# Side-chain swaps in a minibinder against an ARID domain

The target is the ARID domain of *Arabidopsis thaliana* high mobility group B protein 15.

Target sequence: VADPRLFMTSLERLHSLLGTKFMVPIIGGRDLDLHKLFVEVTSRGGINKILNERRWKEVTATFVFPPTATNASYVLRKYYFSLLNNYEQIYF

Starting binder sequence: SNAELRREIAEVEKEIQDLIDDVGDDVFGKADKKGIKIADKLVARFEAIHNGDLPLATKKRLFEEVLADLKVLKAALDNQ

All structures and effects described here come from computation, not from experiment.

1. Should G24→A + D25→E + F28→D be adopted in binder helix 1, the target is predicted to be held far more weakly. In the starting design, the G24 backbone hydrogen-bonds to target R77, D25 forms salt bridges with target R54 and R77, and F28 lies against target Y74, R77, K78 and F81. The variant cannot be placed reliably on the target, and no single swap can yet be blamed. The starting sequence remains the working design.

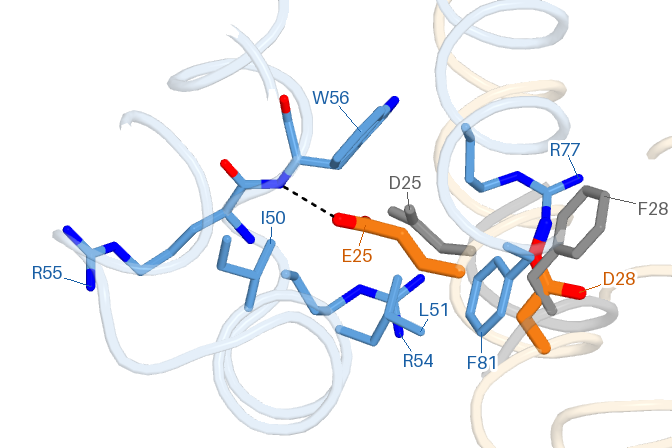
D25→E + F28→D near target R54, W56, R77 and F81, with old side chains gray, new ones orange and target residues blue. Each close-up shows one of several predicted models, with close polar atoms joined by dashes; the text follows the consensus of the predictions, so the two can differ.

2. Versus the working design, the F28→D variant is probably a much weaker binder. This swap alone leaves the complex without a dependable model. The phenyl ring normally covers two target aromatics and the long side chains of target R77 and K78, and a short carboxylate, costly to bury, presumably cannot replace that packing. F28 stays.

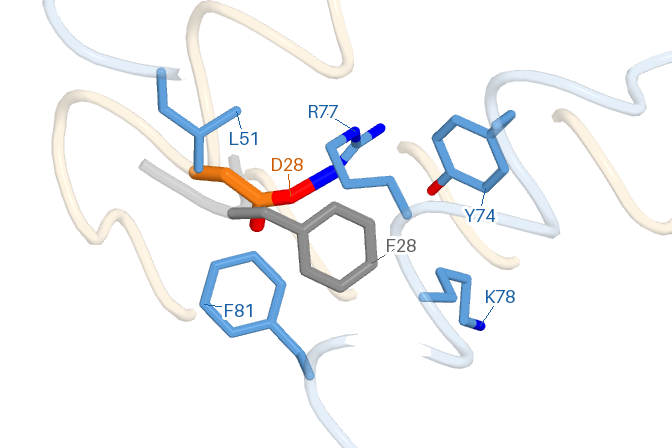
F28→D beside target Y74, R77, K78 and F81.

3. Q17→H + V43→F + E47→T is expected to make little difference to binding. In helix 1, H17 keeps the hydrogen bond to the target T70 backbone and also engages target N71. In helix 2, F43 extends its packing to target V75, and T47 bonds to target T70 instead of N71. These gains may be offset elsewhere, since binder D21 and G24 lose their backbone bonds to target R77 and binder A39 leaves target Y74. None of the swaps is kept.

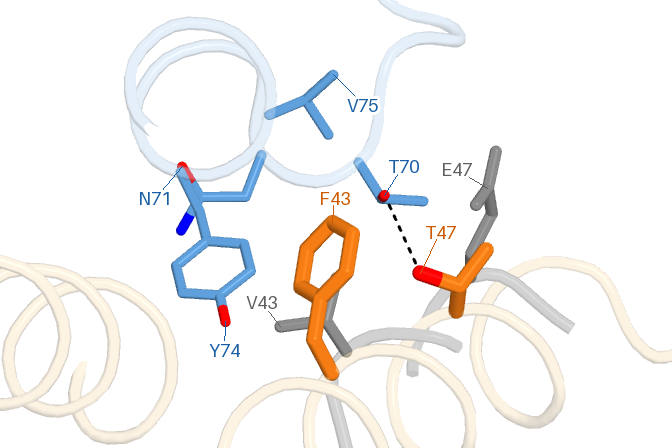
V43→F + E47→T with target T70, N71, Y74 and V75.

4. Against the working design, the V43→L variant loses on predicted affinity. Leucine touches target N71 and Y74 as valine does, but binder E47, one turn along, loses its hydrogen bond to target N71. Shape may matter more than size, because the larger phenylalanine is tolerated in variant 3, albeit alongside other swaps. V43 stays.

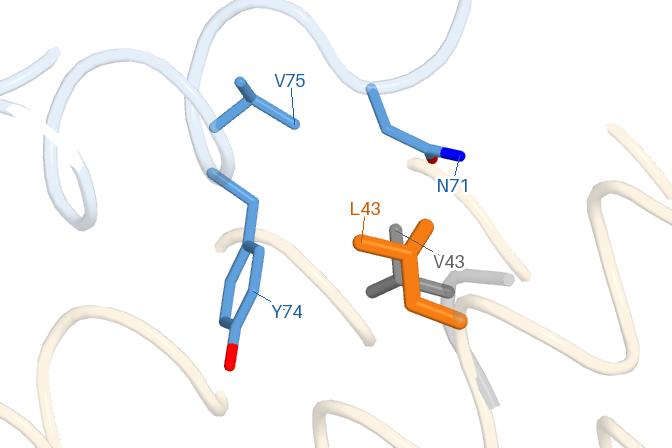
V43→L facing target N71, Y74 and V75.

5. Should H50→K be adopted in helix 2, the target is expected to be held more weakly. Both side chains rest on target T70, but with lysine present, binder V43 no longer packs against target N71. The flat imidazole may seat this end of the helix better than a flexible chain does. The swap is dropped.

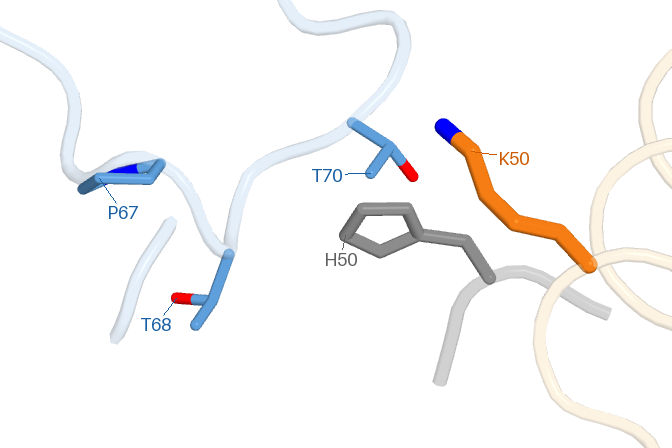
H50→K near target P67, T68 and T70.

6. Versus the working design, the D25→E variant is predicted to be about as good a binder. The longer acid keeps the salt bridge to target R54 and reaches target W56, packing against it and bonding to its backbone. In exchange, its bridge to target R77 disappears, as does the backbone bond from binder D21 to that arginine. The trade appears even, and D25 stays.

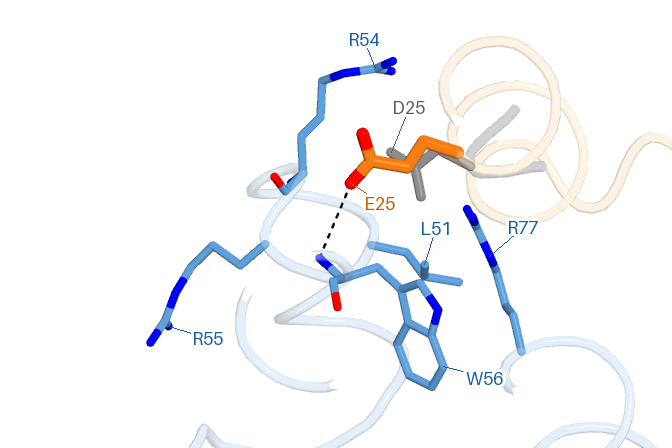
D25→E among target R54, W56 and R77.

7. D22→Q + D25→W + F46→S leaves modelled binding about the same. Binder positions 22 and 25 give up their salt bridges, W25 leans on target L51, and S46 in helix 2 only grazes the target. Binder D26 and D40 also lose bridges, while binder N51 gains packing and a hydrogen bond at target T68. The new contacts may compensate for the lost charge pairs. The working design is unchanged.

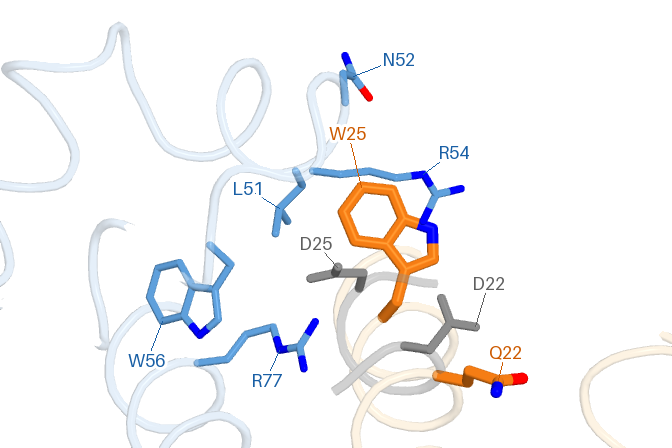
D22→Q + D25→W with target L51, R54 and R77.

8. Against the working design, the A39→L variant roughly ties on computed affinity. Either residue at this helix 2 position meets target Y74. With leucine, binder F28 loses touch with target Y74 and K78, and binder D25 exchanges its bridge to target R54 for packing against target L51. The added bulk seems to redistribute contacts without improving them, and it is not kept.

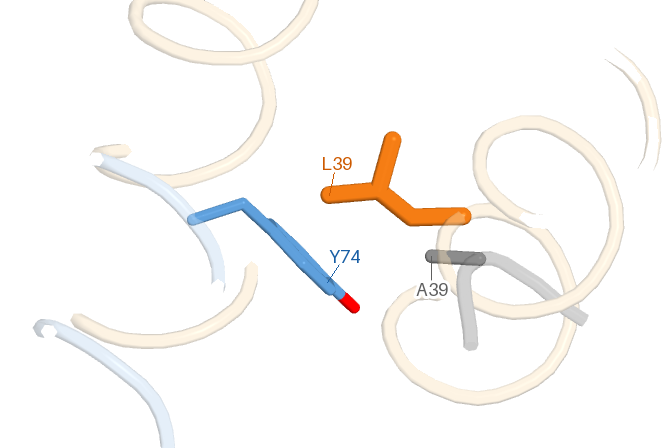
A39→L next to target Y74.

9. Should F28→A be adopted, the model has the target held more weakly. Alanine still touches target R77 and F81 but no longer reaches Y74 or K78, and the backbone bonds from binder D21 and G24 to target R77 are lost. Read with variant 2, this suggests that removing the ring is costly and putting a charge in its place costlier still. F28 is retained.

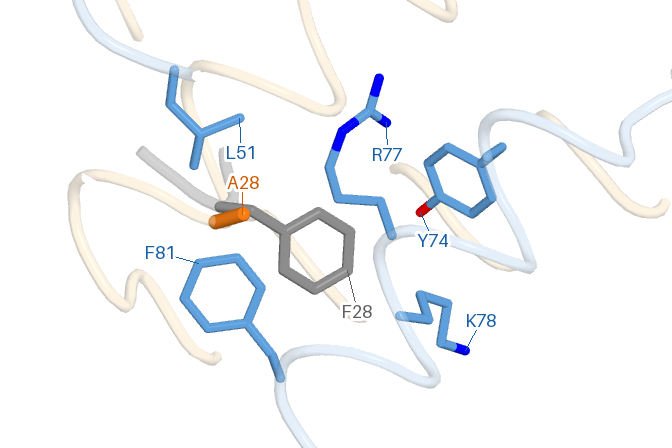
F28→A beside target Y74, R77, K78 and F81.

10. Versus the working design, the G24→A variant is predicted to be the stronger binder. Where glycine offers a backbone hydrogen bond to target R77, alanine packs against both target Y74 and R77, although binder H50 eases off target T70. The methyl group plausibly fills a small gap, and alanine also favors a helix more than glycine does. A24 joins the working design.

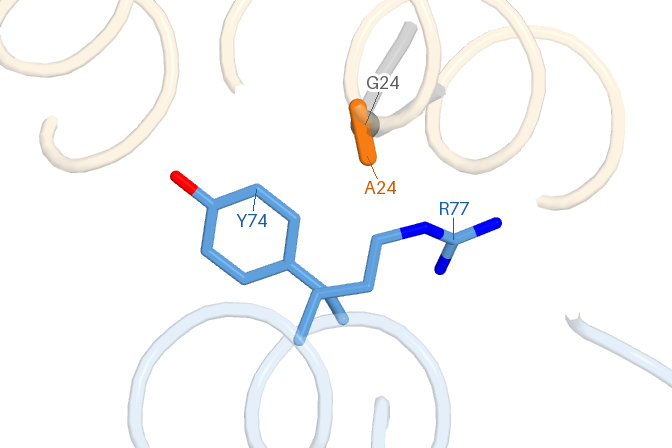
G24→A with target Y74 and R77.

11. Q17→L + A24→G + H50→R is computed to make the design bind worse. R50 gains packing and a hydrogen bond at target T70, while L17, replacing a glutamine with no stable contact, merely brushes target T70 and N71. Glycine gives up most of the contact with target Y74 and R77. Variant 10 makes the missing methyl a likely cause, though the other swaps are not tested separately. All three are discarded.

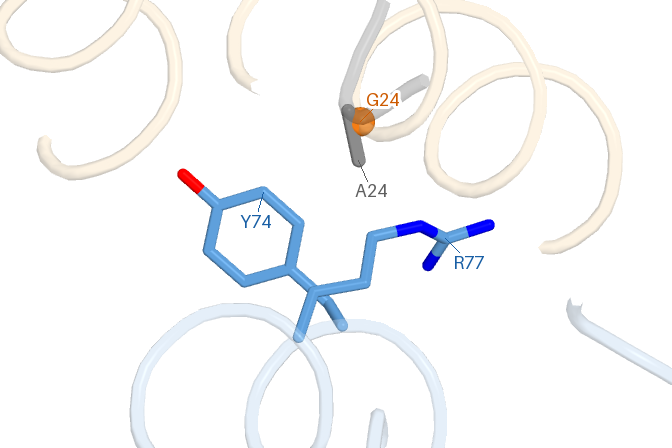
A24→G with target Y74 and R77.

12. Against the working design, which now carries A24, the D25→E variant loses heavily on predicted affinity. E25 holds target R54 but not R77, and this time gains no contact with target W56. Target R77 also loses its salt bridge to binder D21 and its packing with binder A24. A swap that is neutral in variant 6 thus seems to disturb the arrangement around the new alanine. D25 stays.

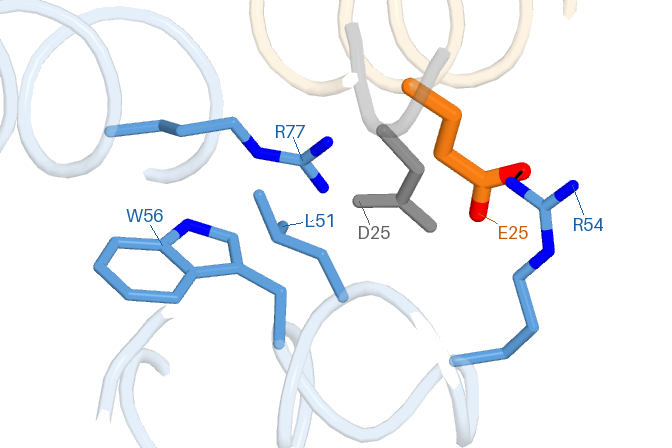
D25→E near target L51, R54, W56 and R77.

13. Should G29→L be adopted in helix 1, the target is predicted to be held slightly more tightly. Glycine scarcely reaches target N48 and L51, whereas leucine lies against both and against target N52. Binder H50 also regains its packing with target T70. Covering more of this target helix with a nonpolar side chain probably explains the small gain, and L29 is carried forward.

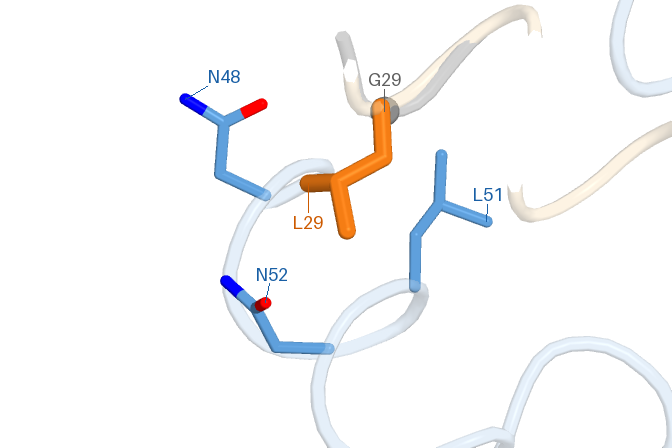
G29→L facing target N48, L51 and N52.

14. Versus the working design, the D26→T variant is probably an equally good binder. This helix 1 position loses its salt bridge to target R54, while binder Q17, V43 and F46 pick up contacts with the target loop at T70 and N71. The bridge may be dispensable because binder D25 pairs with the same arginine. The swap is not kept.

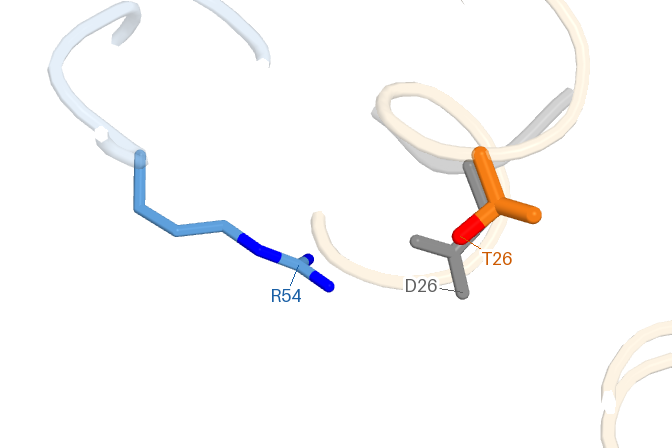
D26→T next to target R54.

15. A24→K is expected to make the design bind far worse. Alanine fits against target Y74 and R77, but with lysine no reliable binding arrangement emerges. A long cationic side chain probably lacks room here and would also be repelled by the arginine. A24 stays.

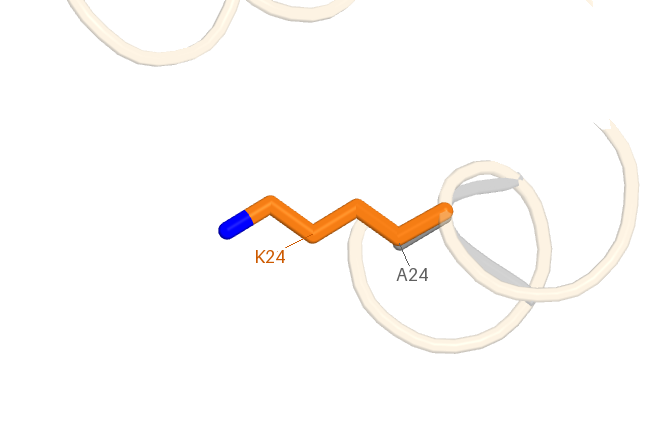
A24→K, with the old binder laid onto the new pose.

16. Against the working design, now carrying A24 and L29, the A39→L variant loses on modelled affinity. As in variant 8, leucine contacts target Y74 while binder F28 loses it. Binder D21 also drops its backbone bond to target R77, and binder D22 its bridge to target R54, apparently outweighing gains at binder D40 and E47. The fuller interface may have less room for extra bulk, and A39 stays.

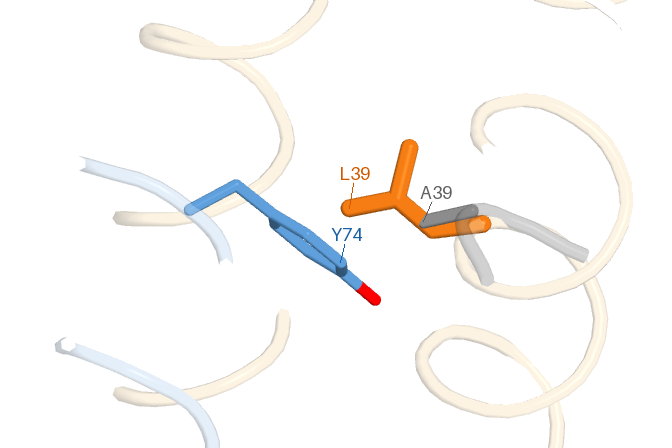
A39→L beside target Y74.

17. Should E47→T be adopted alone, the target is expected to be held about as tightly. Glutamate here only skims target T70 and N71, while threonine packs against the first and hydrogen-bonds to the second. Binder H50 loses its own packing with target T70, so one loop contact may simply replace another. E47 remains.

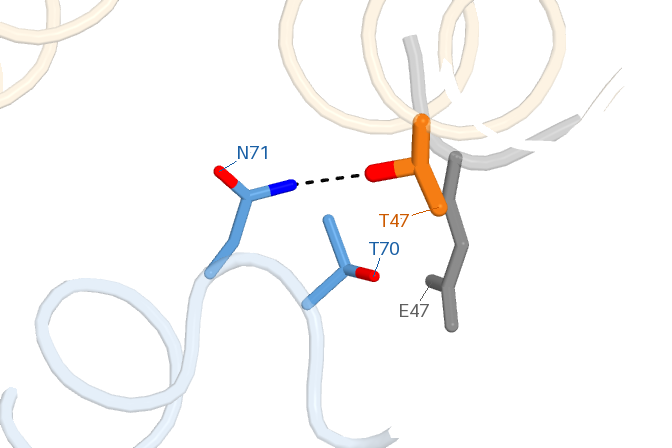
E47→T with target T70 and N71.

18. Versus the working design, the I36→E variant is predicted to be a slightly stronger binder. Isoleucine in helix 2 hardly meets target Y74, whereas glutamate forms a salt bridge with target K78. Binder D18, D21 and E47 also gain polar contacts with target K57, S73 and N71, respectively. An acid appears to suit this basic patch better than an underused hydrophobic group, and E36 is carried forward.

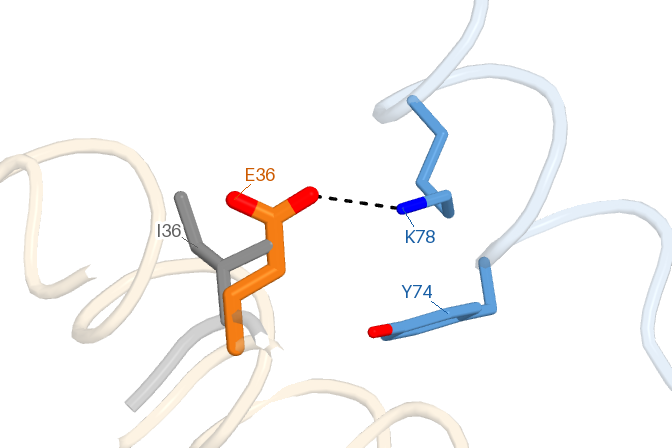
I36→E near target Y74 and K78.

19. K30→Q + F46→Q + H50→K is computed to make the design bind better. Q46 hydrogen-bonds to target N71, which phenylalanine only grazes, K50 keeps little of histidine's contact with target T70, and position 30 in helix 1 has no lasting contact either way. Binder Q17 gains a bond to target N71 and binder E47 packs against target T70, while the new contacts of binder D18 and D21 are lost. Polar pairing with the target loop is a plausible cause, but no swap can be credited individually, and H50→K alone is unfavorable in variant 5. All three are kept.

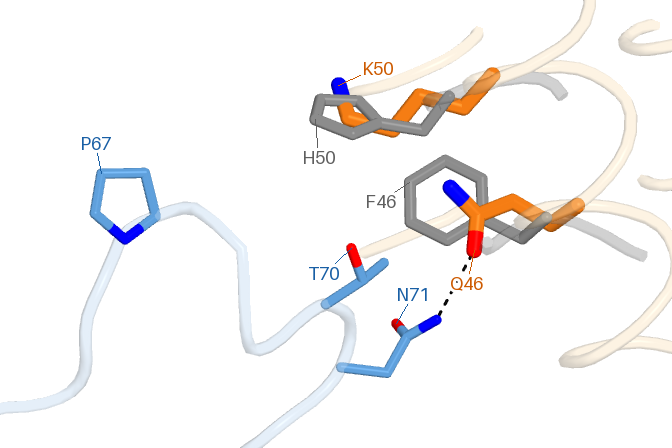
F46→Q + H50→K with target P67, T70 and N71.

The best design overall is variant 19, which carries G24→A + G29→L + K30→Q + I36→E + F46→Q + H50→K and is predicted to bind far better than the starting design.

Final binder sequence: SNAELRREIAEVEKEIQDLIDDVADDVFLQADKKGEKIADKLVARQEAIKNGDLPLATKKRLFEEVLADLKVLKAALDNQ

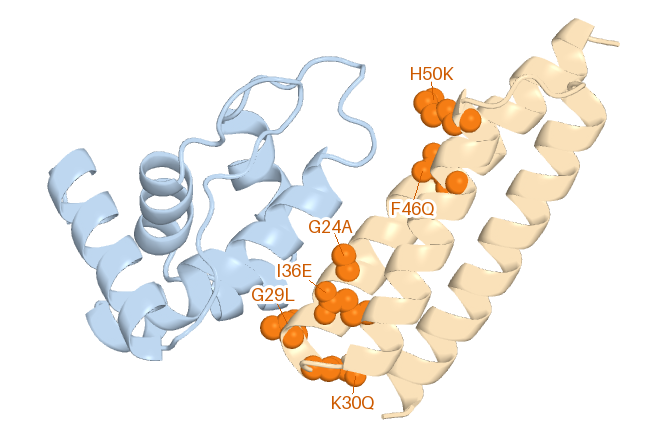
The final complex, with the target pale blue, the binder pale orange and side chains that differ from the start as orange spheres.

The predictions favor a binder that packs closely around target Y74, R77, K78 and F81. This core uses an aromatic ring at binder position 28 and alanine at 24, supported by binder I20, A39 and V43. Leucine at binder position 29 adds a little by extending the packing to target N48, L51 and N52.

Around the core, the predictions favor acids facing the target's basic residues: binder D21 and D25 toward target R77, binder D25 also toward target R54, and binder E36 and D40 toward target K78. The acids at binder positions 22 and 26 appear more dispensable. In the best design, polar side chains at binder positions 17, 46 and 47 hydrogen-bond to target N71, although their separate contributions are unresolved.

The binder swaps that the predictions disfavor are aspartate or alanine at 28, lysine or glycine at 24, and leucine at 43. Glutamate at 25 and leucine at 39 are tolerated in the starting design but unfavorable in later ones carrying A24, so a neutral swap needs checking again once its surroundings change.